The binder covers an arginine-rich surface of a winged helix-turn-helix domain-containing protein, running from the helices across nearby loops and strands.

Target: MKPEEYFGVNAGKVWKVLKDAGRPLTAREIARTAGLKITDVYGALGWLGREGKIEIVEEGKRRLYRLLE

The binder is an antibody Fv, which starts as: VH: QVQLVESGGGVVRPGRSLRLSCAASGFTFSSYGMNWVRQAPGKGLEWVAYIDYYEGRKYYRDSVKGRFTISRDDSKNTLYLQMNSLRTEDTAVYYCARYGRIYDENNYYYIGIDVWGLGTTVTVSS VL: DIVMTQSPLSLSVTPGEPASISCRSSQSLLEPDGDNLLDWYLQKPGHSPQLLIYLGSDRFSGVPDRFSGSGSGTEYTLKISRVEAEDVGVYYCMQDYDLPLTFGQGTKLEIK

Modelled complex:
Amino acid sequence: MKPEEYFGVNAGKVWKVLKDAGRPLTAREIARTAGLKITDVYGALGWLGREGKIEIVEEGKRRLYRLLE
Amino acid sequence: QVQLVESGGGVVRPGRSLRLSCAASGFTFSSYGMNWVRQAPGKGLEWVAYIDYYEGRKYYRDSVKGRFTISRDDSKNTLYLQMNSLRTEDTAVYYCARYGRIYDENNYYYIGIDVWGLGTTVTVSS
Amino acid sequence: DIVMTQSPLSLSVTPGEPASISCRSSQSLLEPDGDNLLDWYLQKPGHSPQLLIYLGSDRFSGVPDRFSGSGSGTEYTLKISRVEAEDVGVYYCMQDYDLPLTFGQGTKLEIK
Repeated sequence: MKPEEYFGVNAGKVWKVLKDAGRPLTAREIARTAGLKITDVYGALGWLGREGKIEIVEEGKRRLYRLLE
Repeated sequence: QVQLVESGGGVVRPGRSLRLSCAASGFTFSSYGMNWVRQAPGKGLEWVAYIDYYEGRKYYRDSVKGRFTISRDDSKNTLYLQMNSLRTEDTAVYYCARYGRIYDENNYYYIGIDVWGLGTTVTVSS
Repeated sequence: DIVMTQSPLSLSVTPGEPASISCRSSQSLLEPDGDNLLDWYLQKPGHSPQLLIYLGSDRFSGVPDRFSGSGSGTEYTLKISRVEAEDVGVYYCMQDYDLPLTFGQGTKLEIK
């Protein structure tokens, strides 16, 4: 399996979760919603971040992620 | 207020089936991931299964995989656990359990299990 | 599977005195965003569990401030600054880092 097939698929799963949520999510909620290990969520977030598709939302002492659309 | 009420427990012989239901009220059920957690008599808590709110993906502890099926009907605000091929080791109180969120000024944060049902007792014995 | 180990398994406390319960995980529960994915629950006699502390140290709504959670990584502590009769029950830590969710064995708290 090529790296982009593995990481790109995970990025696609996270992207869909964030799109459909319509609000910022923590990495934990993304993991439980996308059916991914939390470590795979961070890999997917790195991929989406490199593509410029997400932003980080700092709320109190929590970090959340949402789509930039 | 927010409430989870389980039903469908009972006494059955090994190899039989039971279907548990959990009626949810007081919150938007379709927006929450849901768990089943069990507790054998005199023992600790043991996670059984989880179903997400997004695509209904299902996850199970190894000892019930292939025998139990978690499901949800969002139109009826109900979580289910179909338990087939029951074993004496499955004897427990079964709790319906919601993954929680805490609302801050503008956002929700996922927190642990914030709402637990009352429990329903399953006894599997010869 | 992440193994959660509680200590002590039983605790007898004079009312008004402090209590401390430890929880150790077989791997770190600290996620890269800085949250410890460890929760504490109390199960009072005859009742279902209730959430006390989430994310290692945050008190859930309605939980008295005599309860506090601390720790990071693999070691966590629940403290009760002054034990009251209503605090009797079994305390569980739970990790929410990875599935399967796993609980500690429980710590039974009794009043002397």

H: and L: mark its heavy and light chains, target residues have no prefix, and numbering is sequential along each chain. All structures and effects on binding are computed from a model's assessment of the interface, not measured.

## Round 1: L:P32

L:P32->Y replaces a proline resting against Y42. This variant probably binds more tightly than the start and becomes the best design so far. The tyrosine also lies against Y42, and neighbouring L:D33 gains a backbone hydrogen bond to that residue. A broader ring or a freer backbone may explain the gain.

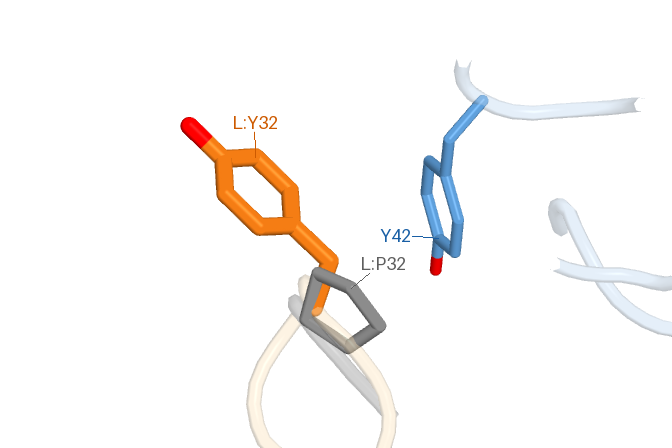
L:P32->Y beside Y42, with the old side chain gray, the new one orange and target residues blue. In every panel, a dashed line is a polar contact in that particular model; the text goes by what most predictions agree on, which may be fewer bonds.

## Round 2: H:E55

H:E55->D shortens an acid that forms a salt bridge with K16. Engagement with the target likely fades, so glutamate stays. The aspartate only grazes T33, apparently too short to reach the lysine, and H:Y50 and L:D33 each lose a hydrogen bond.

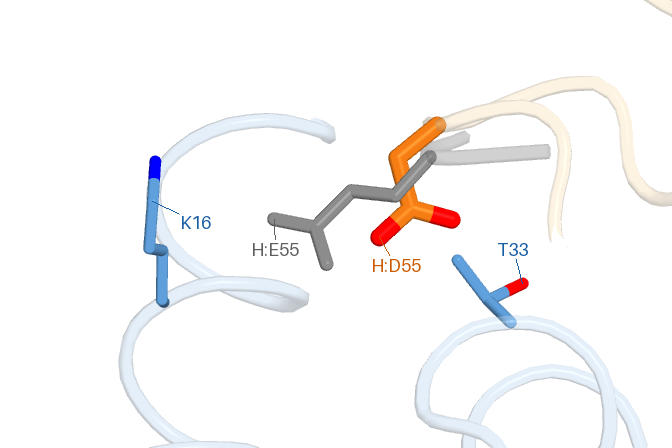
H:E55->D with K16 and T33.

## Round 3: H:Y53

H:Y53 hydrogen-bonds to E29 and T33 and leans on the latter. If we introduce H:Y53->N, we expect looser binding, so tyrosine stays. Asparagine finds no steady contact, probably for lack of reach, and several light-chain contacts also disappear.

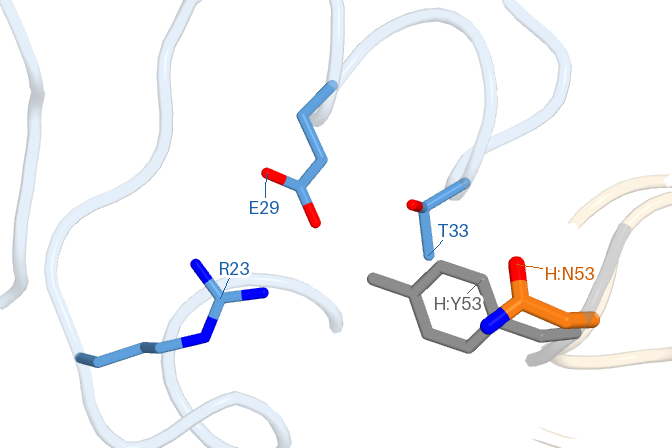
H:Y53->N with R23, E29 and T33.

## Round 4: H:Y54

H:Y54->D removes a ring that covers V17, D20 and T33 and hydrogen-bonds to D20. Binding is probably far looser than in the best design so far. The complex cannot be modelled reliably, but aspartate would plausibly uncover V17 and repel D20.

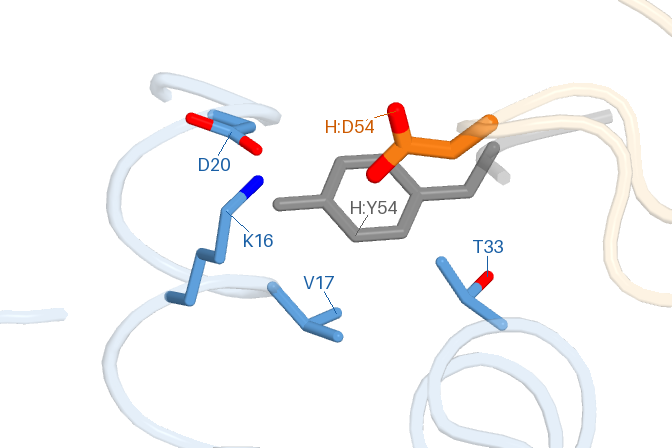
H:Y54->D with K16, V17, D20 and T33.

## Round 5: L:L99

L:L99->H changes a leucine lying against R32. Engagement likely fades sharply, and the binder's placement becomes uncertain. Leucine may suit the arginine's hydrocarbon stem better than a rigid, polar ring does.

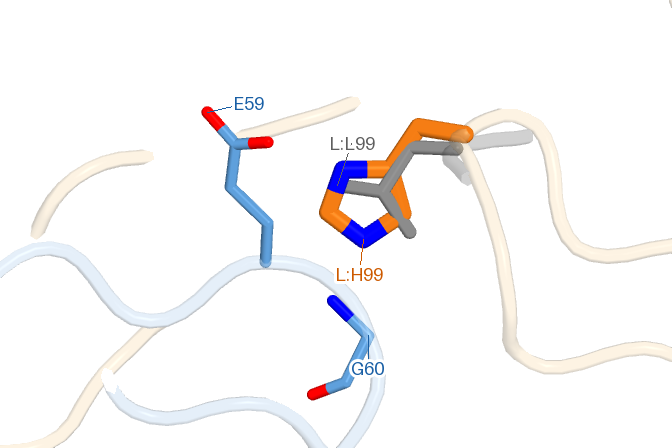
L:L99->H with E59 and G60, the earlier binder overlaid on the new pose.

## Round 6: H:Y50

H:Y50 rests on R32 and hydrogen-bonds to its backbone. With H:Y50->R, we expect much looser binding. No dependable structure emerges, though repulsion between the two arginines is a reasonable suspect.

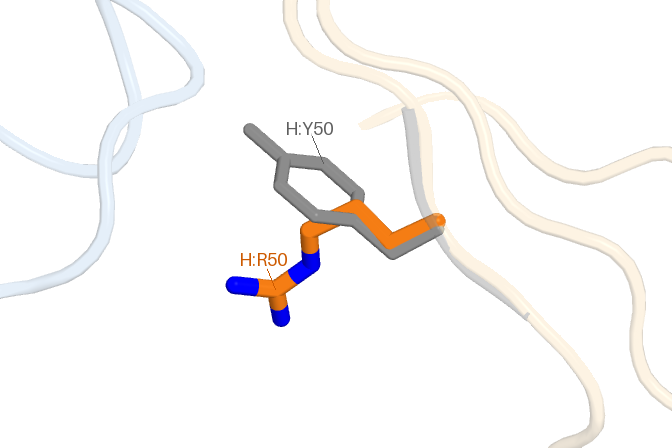
H:Y50->R, the earlier binder overlaid on the new pose.

## Round 7: L:D33

L:D33->V replaces an acid that hydrogen-bonds to Y42 and Y65 and pairs with R63. The variant is probably far looser, and its contacts are uncertain. Valine's side chain can make none of these polar links, which presumably anchor the loop to both helix and strand.

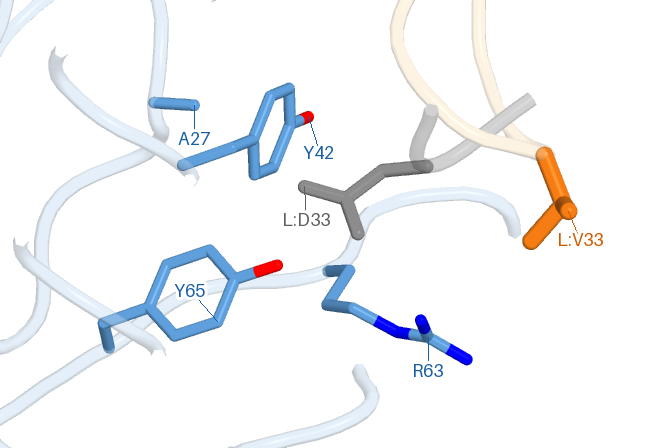
L:D33->V with A27, Y42, R63 and Y65.

## Round 8: H:Y50 and L:L101

H:Y50->R/L:L101->I again replaces the tyrosine on R32, along with a leucine that just brushes it. Engagement likely falls steeply, with no trustworthy pose. The arginine alone is enough for such a loss, and isoleucine does not rescue it.

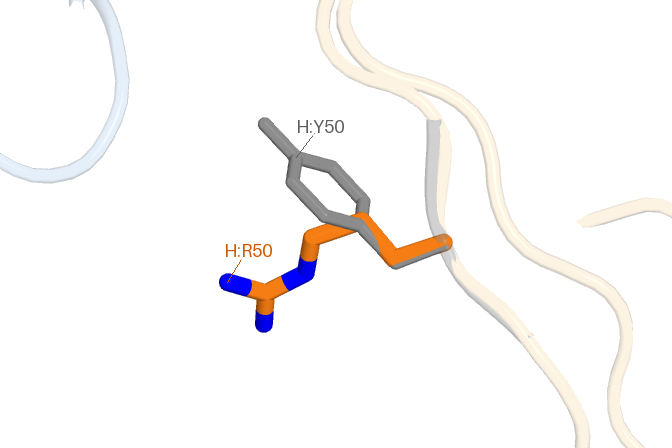
H:Y50->R in the double mutant, the earlier binder overlaid on the new pose.

## Round 9: H:Y50

H:Y50->W keeps an aromatic ring at the position facing R32. If we introduce it, we expect far weaker binding, and the model settles on no clear arrangement. Tryptophan is uncharged, so repulsion cannot explain both substitutions here. The site may need tyrosine's particular size and hydroxyl.

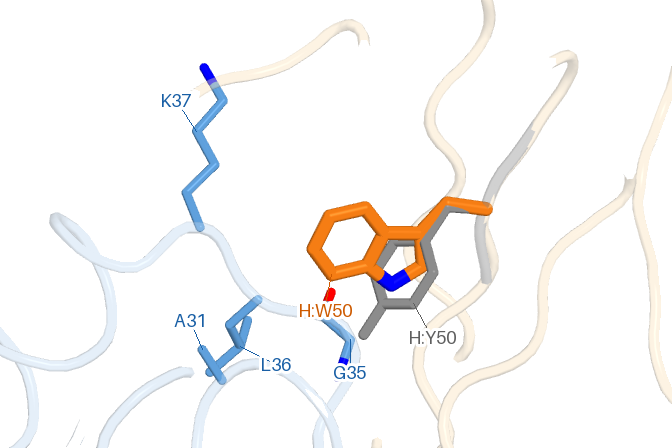
H:Y50->W with A31, G35, L36 and K37, the earlier binder overlaid on the new pose.

## Round 10: L:Y97

L:Y97->G strips away the side chain covering I38. Binding is probably much looser, and the new interface is uncertain. Glycine would leave a hydrophobic patch bare and may make the loop too flexible.

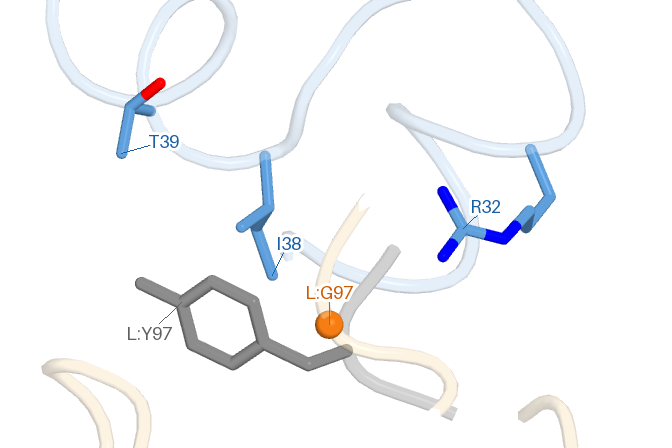
L:Y97->G with R32, I38 and T39.

## Round 11: H:N106 and H:G112

H:N106->K/H:G112->S alters residues that only skim E59 and R28, respectively. Engagement likely weakens greatly, leaving no reliable pose. Such faint contacts do not explain the loss, though either mutation might distort the third heavy-chain loop.

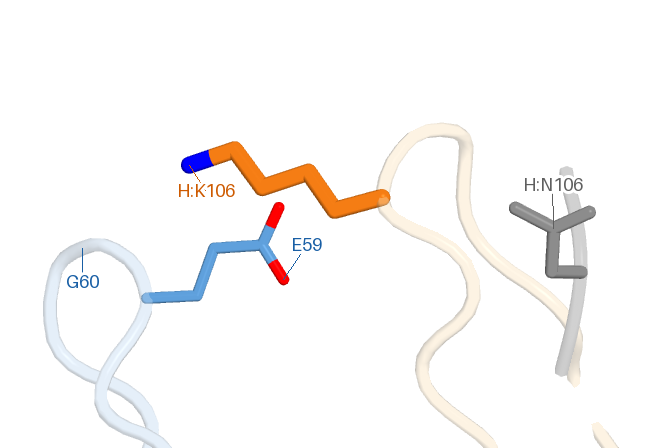
H:N106->K with E59 and G60, the earlier binder overlaid on the new pose.

## Round 12: H:Y99

H:Y99 lies against R32 and hydrogen-bonds to it. If we introduce H:Y99->E, we expect far tighter binding, and it joins L:P32->Y in the best design so far. The glutamate meets R28 instead and forms a salt bridge. Elsewhere, H:Y53 and H:Y108 gain hydrogen bonds to R23, and H:Y59 takes over from H:Y50 in bonding to the R32 backbone. H:R101 loses both its bridge to E29 and its close approach to the like-charged R23. An added acid probably suits this arginine-rich helix, and the surrounding rearrangement may contribute.

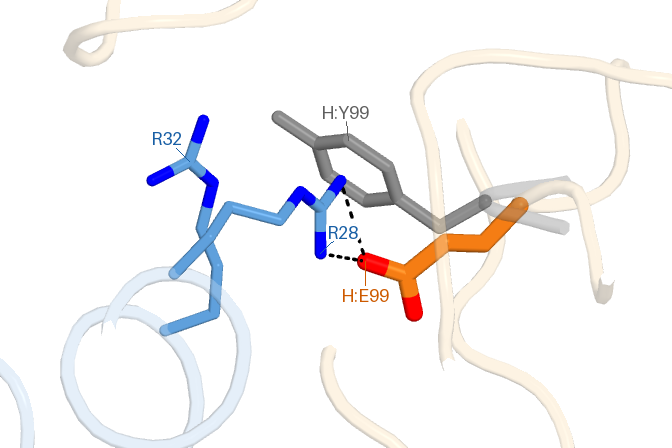
H:Y99->E with R28 and R32.

## Round 13: H:Y109

H:Y109->R replaces a ring that touches T26 and R62 and hydrogen-bonds to the latter. The variant is probably far looser, so tyrosine stays. Its pose is unresolved, but a positive charge would likely be unwelcome beside R62.

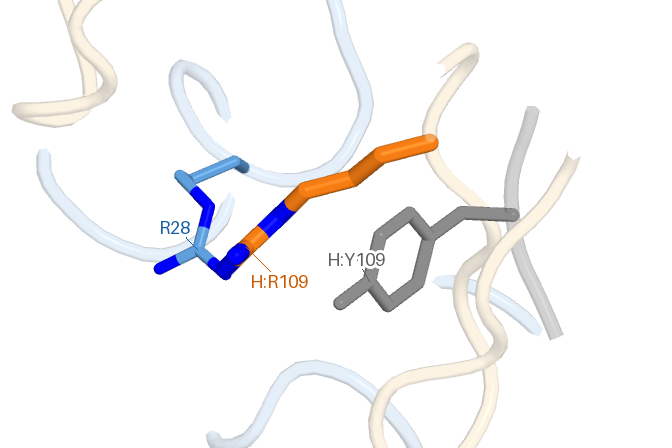
H:Y109->R with R28, the earlier binder overlaid on the new pose.

## Round 14: H:Y110 and L:E31

H:Y110->T/L:E31->T changes a tyrosine resting on E29 and a glutamate that touches I38 and hydrogen-bonds to Y42. Engagement likely intensifies, and both mutations are carried forward. H:T110 still meets E29 and adds a hydrogen bond to R28, while L:T31 keeps the bond to Y42. H:I111 and L:D96 also gain contacts with R28, although H:Y53 loses some packing and H:Y59 its hydrogen bond. A closer fit around R28 may be the reason, but neither mutation can be credited alone.

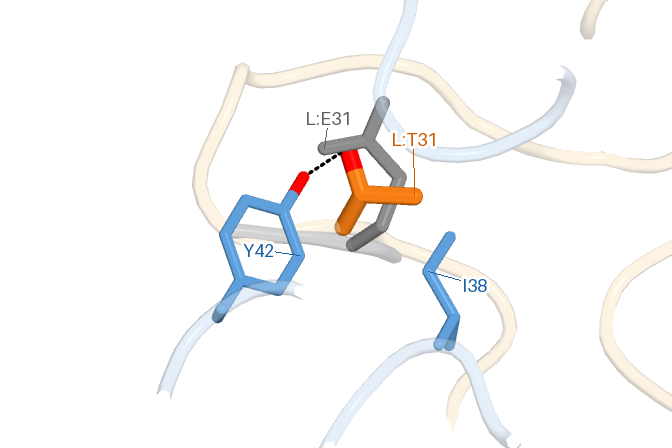
L:E31->T with I38 and Y42.

## Round 15: H:R57 and L:T31

H:R57 hydrogen-bonds to the T33 backbone and lies over G35, while L:T31 bonds to Y42. With H:R57->K/L:T31->V, we expect steady binding, and neither is kept. Lysine bonds to the A34 backbone instead, valine sits against I38 and Y42, and H:Y53 loses its bond to R23. These exchanges may roughly cancel.

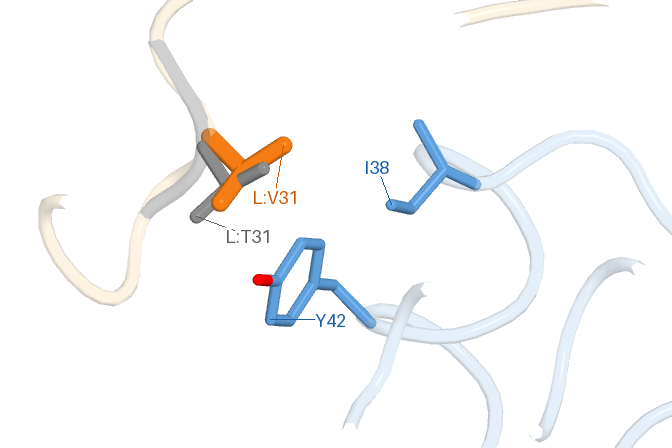
L:T31->V with I38 and Y42.

## Round 16: L:T31

L:T31->I removes the hydroxyl that bonds to Y42. Binding is probably indistinguishable from that of the best design so far, so threonine stays. Like valine, isoleucine nestles against I38 and Y42, suggesting that nonpolar contact can stand in for the hydrogen bond.

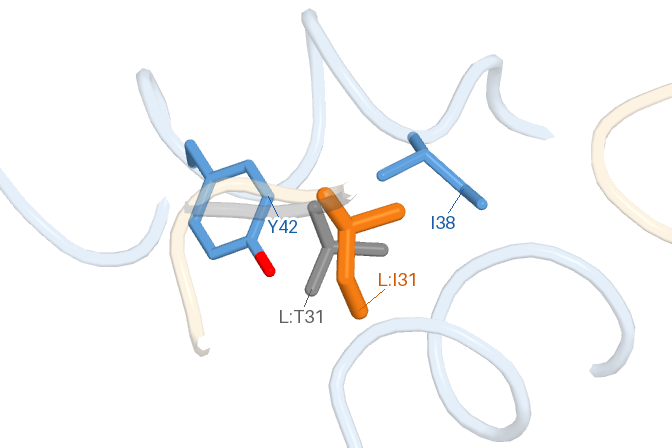
L:T31->I with I38 and Y42.

## Round 17: H:D52 and H:D104

H:D52->L/H:D104->Y replaces one acid that grazes R32 and T33 and another pressed against the like-charged E59. Engagement likely remains steady, and the pair is set aside. Leucine contacts T33 and tyrosine contacts E59. Relief of repulsion and new hydrogen bonds elsewhere may be offset as H:Y53 loses its bonds to R23 and E29 and H:Y54 leaves V17.

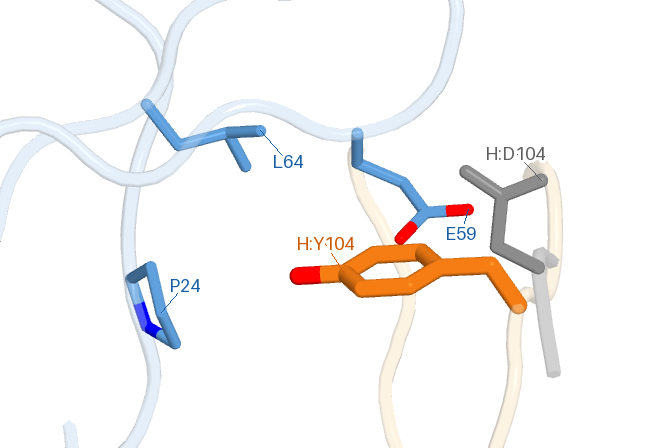
H:D104->Y with P24, E59 and L64.

## Round 18: L:D58 and L:D96

L:D58 forms salt bridges with K61 and R62, as L:D96 does with R28 and R32. If we introduce L:D58->E/L:D96->Y, we expect far looser binding, so both aspartates stay. The new contacts cannot be trusted. Losing the charge beside R28 and R32 is a plausible cause, but the longer acid at L:58 could also matter.

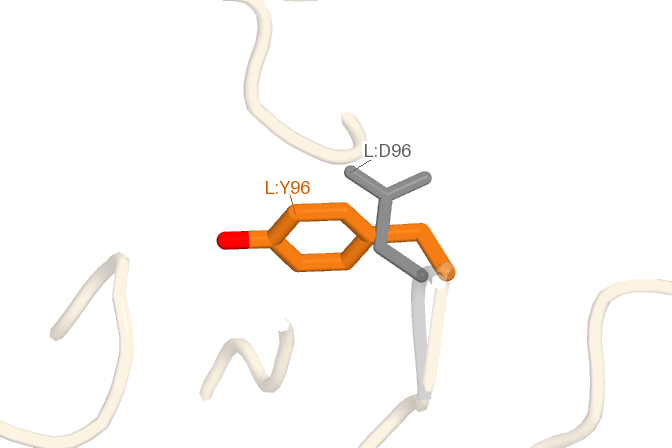
L:D96->Y, the earlier binder overlaid on the new pose.

## What the predictions favor

The best design overall carries H:Y99->E/H:Y110->T/L:E31->T/L:P32->Y and is predicted to bind far better than the start, with a confidently modelled interface.

Final design: VH: QVQLVESGGGVVRPGRSLRLSCAASGFTFSSYGMNWVRQAPGKGLEWVAYIDYYEGRKYYRDSVKGRFTISRDDSKNTLYLQMNSLRTEDTAVYYCAREGRIYDENNYYTIGIDVWGLGTTVTVSS VL: DIVMTQSPLSLSVTPGEPASISCRSSQSLLTYDGDNLLDWYLQKPGHSPQLLIYLGSDRFSGVPDRFSGSGSGTEYTLKISRVEAEDVGVYYCMQDYDLPLTFGQGTKLEIK

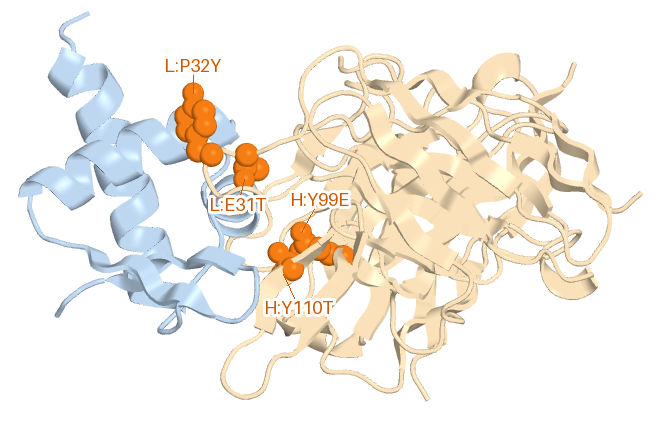
The final complex, with the target pale blue, the binder pale orange and side chains that differ from the start as orange spheres.

The predictions favor acids facing the target's basic residues: H:E99 at R28, L:D96 at R28 and R32, L:D33 at R63, and H:E55, with its full reach, at K16. L:D35 and L:D58 supply further modelled salt bridges around R62.

They also favor tyrosines that offer broad contact, often with a hydrogen bond: H:Y50, H:Y53 and H:Y54 along the helices, H:Y109 at R62, L:Y32 at Y42 and L:Y97 at I38. Leucine suits L:99, and threonine suits H:110, at least alongside L:T31. Position L:31 is forgiving, accepting threonine or isoleucine about equally.

The changes to avoid, by these predictions, are placing positive charges beside the target's arginines, shortening or removing acids that form salt bridges, shrinking the tyrosines at H:53, H:54 and L:97, and enlarging the one at H:50.